# Fitting an antibody to vitellogenin-1

A surface that mixes lysines and acidic side chains with hydrophobic patches poses a chemical problem: a binder must cover the greasy parts without stranding charges away from water. The target here, Caenorhabditis elegans vitellogenin-1 (vit-1), offers such a surface to an antibody Fv. All structures and outcomes below are computed predictions of the interface, not measurements.

Target: SVCKVQKNQIRTFDDVLYNTPLTTCYSLIAKDCSEEPTFAVLSKKTEKNSEEMIIKVIRGEQEIVAQLQNEEIRVKVDGKKILSEDYSAHQIERLGESDIVIELPEGEVRFDGYTIKTQLPSYSRKNQLCGLCGNNDDESTNEFYTSDNTETKDIEEFHRSYLLKNEECE

Starting Fv: VH: EVQLVQSGAEVKKPGSSVKVSCKASGGTFSNYAISWVRQAPGQGLEWMGVIIPIFGRANYAQKFQGRVTITADESTSTAYMELSSLRSEDTAVYYCARGKYRGSYFDYWGQGTLVTVSS VL: NFMLTQPHSVSESPGKTVTISCTRSSGSIASYYVQWYQQRPGSAPTTVIYEDNQRPSGVPDRFSGSIDSSSNSASLTISGLKTEDEADYYCQSYDSSTHWVVFGGGTKLTVL

The predicted pose of the binder on its target:
């Protein structure tokens, strides 16, 4: 299953397409919401009117932040800038000047500054997913689960529940 | 502006537990790294552990492994540190501190919470 | 596992320059960022240098940080000392394998 975030739209793991204008506040894209979380993927826009994004991937004991700067992907691991020759030591692969793959425990995230593709296999209930990419349960109904695990048909309520608003973003 | 406001001072007996809270203002803190740092009277700073609330797992300094539990409640923008099996040497000021990511410097500190352990 | 060693105290006259050292016991000081915190009596620490040599907004440019790989140490330099600089100063770095934050033992700066 693949979840794609691009051009203010999300195509979920369950192949549901909807508009979600990301903001300069981080939103939860996809997360292992089991009792022992193994990853989380977050994203925000670099600027209010841009299609360019910043991605944050929390993976095990590492926090990876990537963004496009000067036509080249810049990667920080735990806040330290990592040069492309060191990517493999952090399970990151460079596919081109502005295109990287970040490994997950059971999948991967591909990012080029404008598109986020999260690829995961189907999971048992023990690897429960949450976030704007949905729960990967192979059902493409109009029903979504908010961050407090409440079922809703209101896409705006669904979006708001994963938006991380604070005074430092808008 | 961002502020970290901690719960008030506590006096505890040896063998008991204490739970200190740290509430962030300015919206959710869910994607920030919240650390706990203590300072015994006349002593230096000692890091205890960290949580990123949206991820939900804490990491602890080896010295405190097994005695400290760090948690967060995203709905109230509040982090907690609970220290069990208290001894007199646990008397200290306990600070929460925020970083933008796990390896960052601490850009905001709480005011500190004095925990006194005495019989 | 490593330690950051600072002198216990330093003193210097107003208007002069002081340097506080922070020596890393194992691993390279240059591999991870070093932060410096100032703590006045009764107050929470505040950052005066981050990421080796950067100053937060509001910190005077007479505060500077540096790294010396040959001695495996970091330094905080305060020029033009003022009596308000009298405080405890802590360096801080990281262990990437454990993700532990390590503080130096602290240095009491006295301005005489």

H: and L: mark the binder's heavy and light chains, and unprefixed residues belong to the target. Numbering is sequential along each chain. Each mutant is made from, and compared with, the parent, meaning the best design so far.

## Around CDR-H2

What does H:p.Arg57Lys do in CDR-H2? The prediction stays equally poor. The starting Fv has no reliable placement on the target, and trading guanidinium for a smaller positive group does not supply one.

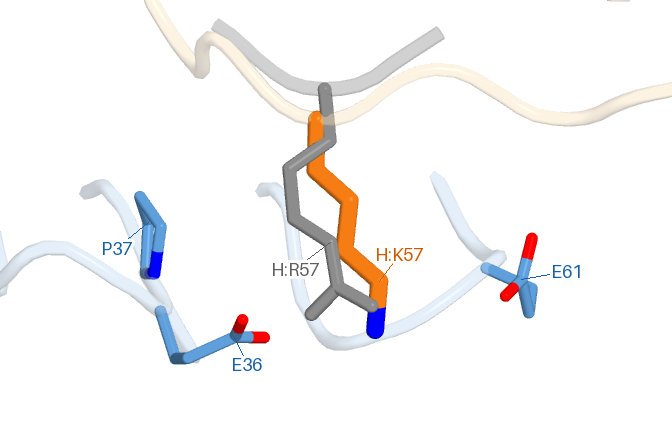
H:p.Arg57Lys, with the old side chain gray, the new one orange, and target Glu36, Pro37 and Glu61 blue. The close-ups each come from a single predicted structure, whose polar contacts are dashed; the text counts only contacts that most of the models share.

What if the charge moves along the loop, with H:p.Arg57Thr + H:p.Asn59Arg? The modelled interaction is as poor as before. Docking remains too uncertain to assign a partner to the relocated arginine.

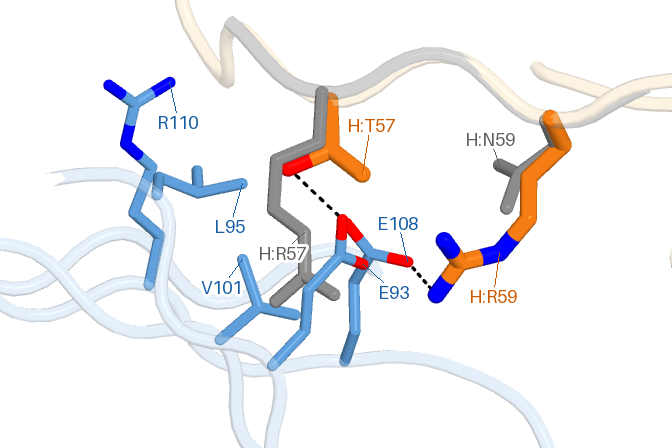
H:p.Arg57Thr + H:p.Asn59Arg near Glu93, Glu108 and Arg110, with the old binder overlaid on the new pose.

How does a more acidic pairing, H:p.Ser30Asp + H:p.Arg57Thr, fare? Again the prediction is no better. Adding a carboxylate to CDR-H1 while removing the CDR-H2 arginine leaves the placement unresolved, and the starting design remains the parent.

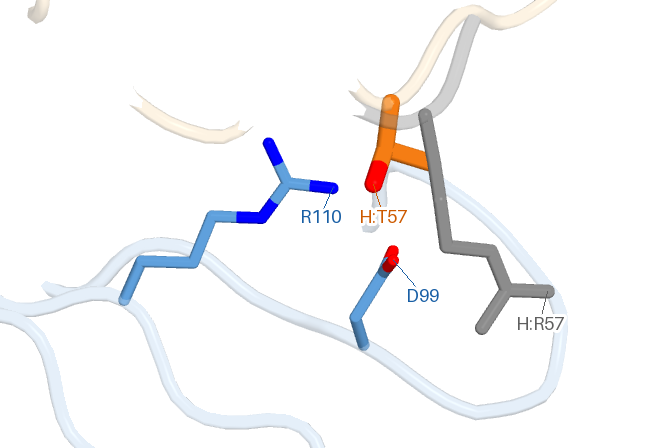
H:p.Arg57Thr near Asp99 and Arg110, with the old binder overlaid on the new pose.

## CDR-L1 and the heavy-chain loops

What follows from L:p.Tyr32Asn in CDR-L1? The modelled interaction gets far stronger, and this mutant becomes the parent. The Fv now settles into a defined position, although L:Asn32 only grazes Lys80. The gain may therefore come from removing a large, obstructive phenol ring more than from anything asparagine adds.

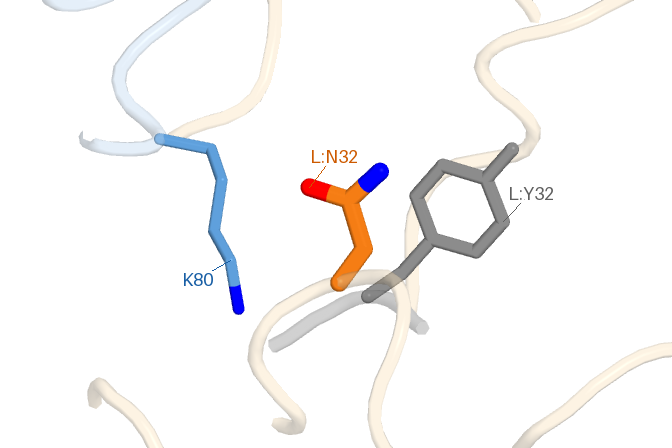
L:p.Tyr32Asn beside Lys80.

What comes of H:p.Ile52Val + H:p.Arg57Thr + L:p.Asn32Tyr? Predicted affinity is far lower, and the defined placement disappears. In the parent, H:Ile52 of CDR-H2 rests against Ile58 and Glu63, while H:Arg57 forms a salt bridge with Glu36 and a hydrogen bond to the Pro37 backbone. Shorter side chains could weaken these contacts, but restoring L:Tyr32 might alone explain the loss.

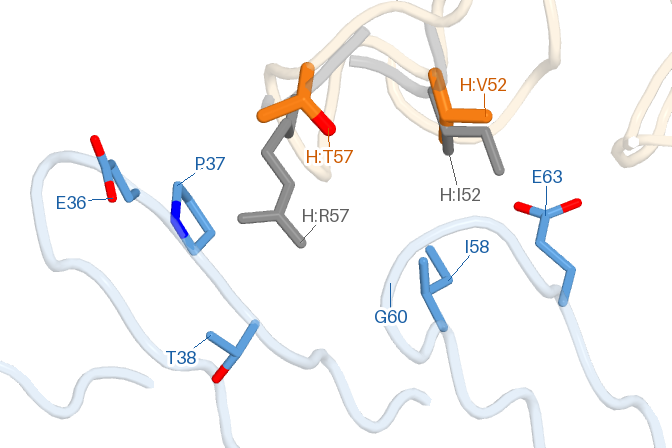
H:p.Ile52Val + H:p.Arg57Thr among Glu36, Pro37, Ile58 and Glu63.

And with H:p.Asn31Thr + H:p.Arg57Thr + L:p.Asn32Tyr? This is predicted to be severely damaging. The parent's H:Asn31, in CDR-H1, touches Leu164 and hydrogen-bonds through its backbone to Lys56. The mutant cannot be placed reliably, and the effect of branched H:Thr31 is inseparable from those of its companions.

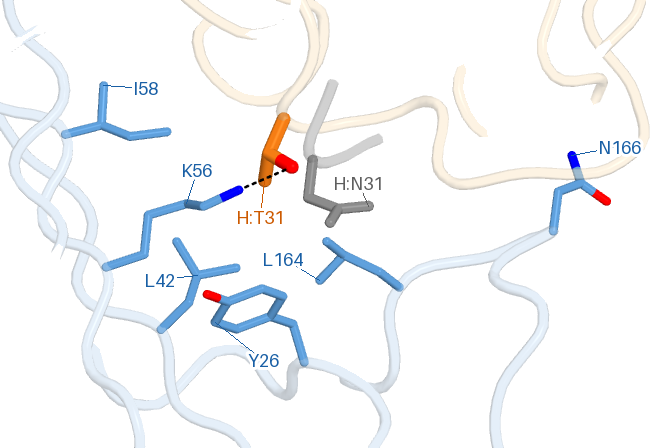
H:p.Asn31Thr near Tyr26, Lys56 and Leu164.

Does aspartate behave differently, in H:p.Asn31Asp + H:p.Arg57Thr + L:p.Asn32Tyr? The modelled interaction again gets far weaker. A carboxylate could in principle pair with Lys56, but no dependable pose emerges. These last mutants share H:Thr57 and L:Tyr32, and the tyrosine is the likelier cause, since replacing it alone helps so much.

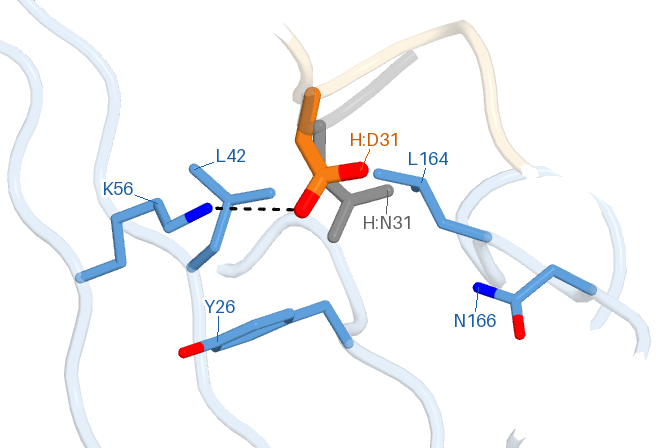
H:p.Asn31Asp near Leu42, Lys56 and Leu164.

## CDR-H1, CDR-H2 and the Lys80 side

What do prolines do in CDR-H1 and CDR-H2, with H:p.Thr28Pro + H:p.Ala58Pro? They are predicted to be advantageous, and both are carried forward. H:Thr28 touches Leu164 and shares a backbone hydrogen bond with Lys165, whereas H:Pro28 lies against Asn166 and Glu168. The H:Gly27 backbone gains a hydrogen bond to Glu167 as H:Tyr32 loses one to Glu168.

Neither H:Ala58 nor H:Pro58 makes lasting contact. Proline restricts the backbone and may hold either loop in a useful shape, but the credit cannot be divided.

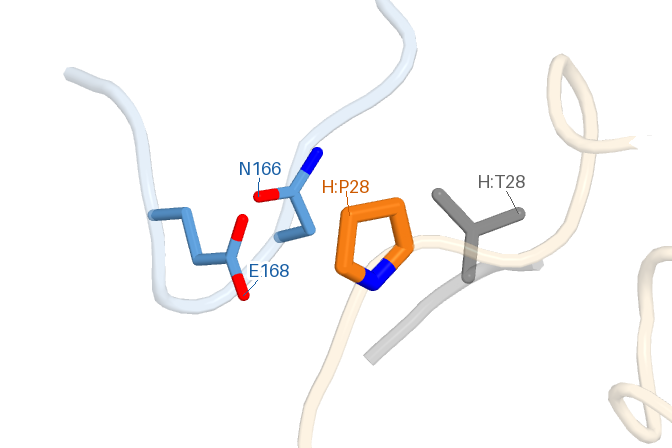
H:p.Thr28Pro beside Asn166 and Glu168, with the old binder overlaid on the new pose.

How does CDR-L1 respond to L:p.Asn32His? Predicted affinity is about the same, so the parent stays. Histidine meets Lys80 more fully and hydrogen-bonds to the Asp78 backbone, while H:Ile54 reaches Leu164. Lost hydrogen bonds from H:Gly27 to Glu167 and from H:Arg57 to Pro37 may offset these gains.

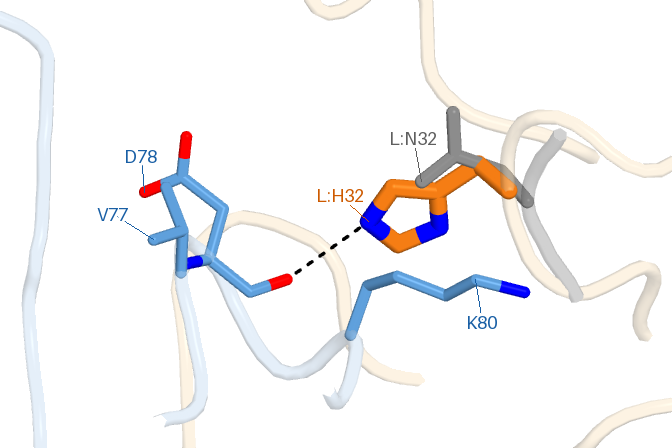
L:p.Asn32His with Val77, Asp78 and Lys80.

Where does H:p.Pro28Thr + H:p.Arg57Lys + H:p.Pro58Ala lead? The modelled interaction gets weaker. H:Thr28 keeps contact with Asn166 but not Glu168, and H:Lys57 merely brushes Pro37, where arginine donates a hydrogen bond. H:Gly27 releases Glu167, although H:Tyr32 regains Glu168. Undoing the prolines plausibly contributes, leaving lysine's share unknown.

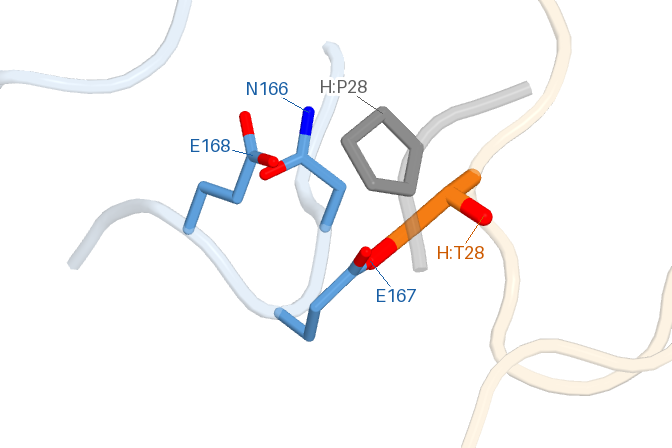
H:p.Pro28Thr alongside Asn166, Glu167 and Glu168.

What is the effect of H:p.Asn31Asp + H:p.Val50Ala + H:p.Arg57Thr? The set is predicted to be tolerated, without displacing the parent. H:Asp31 keeps the backbone bond to Lys56, adds a salt bridge to it and touches Tyr26. H:Thr57 preserves the Pro37 bond, and neither H:Val50 nor H:Ala50 steadily meets the target.

Elsewhere, L:His99 gains hydrogen bonds, but H:Ile52 leaves Glu63 and H:Asn59 leaves Glu61, perhaps cancelling the benefit. Tolerance of H:Asp31 and H:Thr57 here further implicates L:Tyr32 in the earlier collapses.

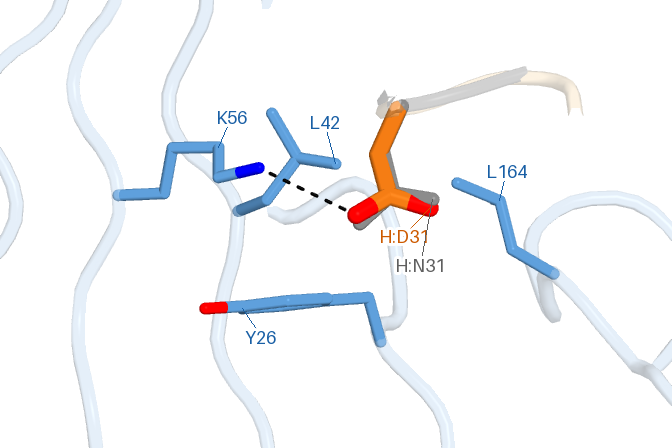
H:p.Asn31Asp with Tyr26, Leu42, Lys56 and Leu164.

## Toward CDR-L3 and CDR-H3

What happens when rings are redistributed by H:p.Asn31Tyr + H:p.Asn59Tyr + L:p.His99Ala? Predicted affinity is lower. H:Tyr31 spreads over Tyr26, Leu42 and Leu164 and hydrogen-bonds to Asn166, but forfeits the Lys56 bond. H:Tyr59 adds a bond to the Gly60 backbone, while L:Ala99 in CDR-L3 retains Glu61 and loses Gln62. In CDR-H3, H:Tyr101 shifts from Glu63 and Val65 to Asp78. The losses apparently outweigh the additions, though no single substitution can be blamed.

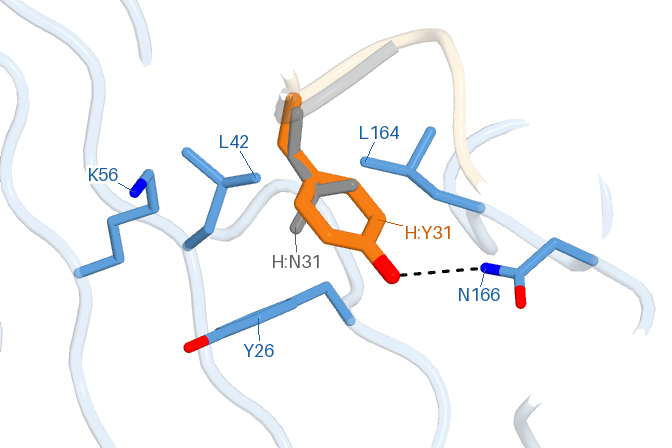
H:p.Asn31Tyr among Tyr26, Leu42, Lys56, Leu164 and Asn166.

How about H:p.Arg57Thr + L:p.Val102Ile? The pair is predicted to be damaging. Local contacts do not explain this: threonine still bonds to Pro37, and the CDR-L3 residue has no persistent target partner before or after. The cause may be indirect, as backbone hydrogen bonds from H:Phe55 to Lys31 and from L:Ala30 to Lys80 disappear, even while L:His99 gains bonds.

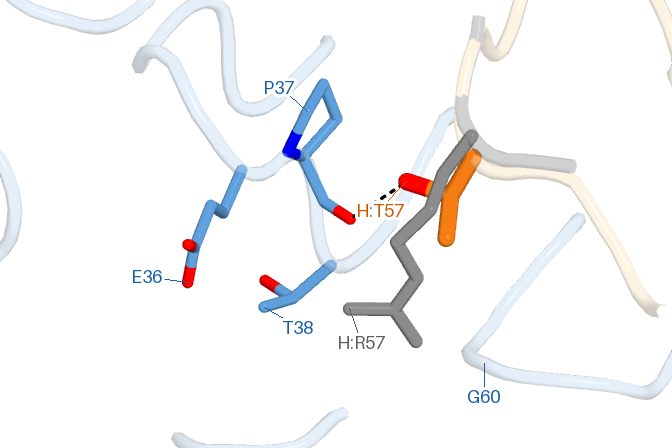
H:p.Arg57Thr near Glu36, Pro37, Thr38 and Gly60.

What do alanines do in CDR-H3, with H:p.Gly99Ala + H:p.Tyr105Ala? The modelled interaction gets slightly stronger, and both are kept. Neither position steadily touches the target in either design, so contacts offer no explanation. A subtle change in loop shape or flexibility is possible.

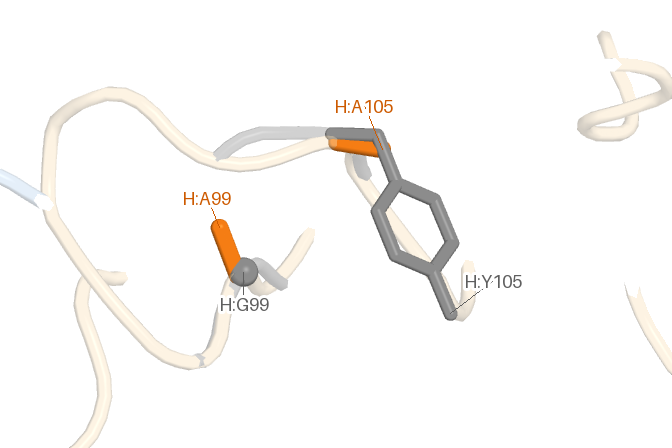
H:p.Gly99Ala + H:p.Tyr105Ala, with no target residue close enough to draw.

## The whole interface

The best design carries L:p.Tyr32Asn + H:p.Thr28Pro + H:p.Ala58Pro + H:p.Gly99Ala + H:p.Tyr105Ala. Its interface is confidently modelled, with predicted affinity far higher than at the start.

Final Fv: VH: EVQLVQSGAEVKKPGSSVKVSCKASGGPFSNYAISWVRQAPGQGLEWMGVIIPIFGRPNYAQKFQGRVTITADESTSTAYMELSSLRSEDTAVYYCARAKYRGSAFDYWGQGTLVTVSS VL: NFMLTQPHSVSESPGKTVTISCTRSSGSIASNYVQWYQQRPGSAPTTVIYEDNQRPSGVPDRFSGSIDSSSNSASLTISGLKTEDEADYYCQSYDSSTHWVVFGGGTKLTVL

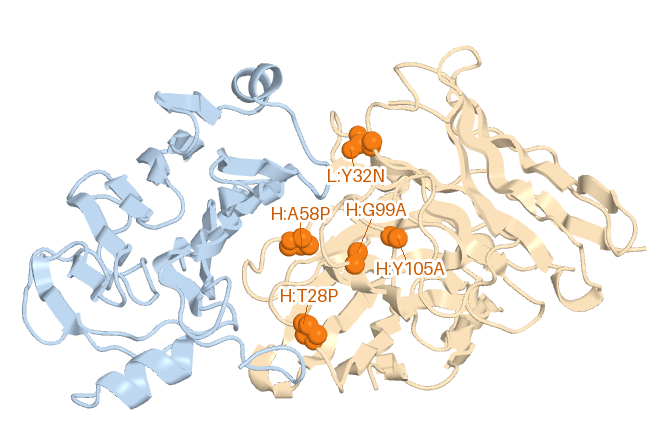
The final complex, with the target pale blue, the binder pale orange and substituted side chains as orange spheres.

What does this target want from a binder? The predictions favor a hydrophobic CDR-H2 tip, with H:Ile52, H:Ile54 and H:Phe55 covering Leu28, Phe39, Leu42 and Ile58. Aromatic and polar residues complete the interface: H:Tyr101, H:Arg102, L:Tyr94 and L:His99 meet the acidic region around Glu61, Glu63 and Asp78, and L:Tyr33 lies against Lys80. Most of these preferences are read from the structure, untested by substitution.

Among tested positions, the predictions most clearly favor L:Asn32, with histidine tolerated. They also favor H:Pro28 together with H:Pro58 and, slightly, the paired CDR-H3 alanines. H:Asn31 and H:Arg57 supply hydrogen bonds to Lys56 and Pro37, which aspartate and threonine respectively can preserve. The predictions argue against restoring L:Tyr32, and against combinations that add new contacts at the cost of established packing and backbone hydrogen bonds.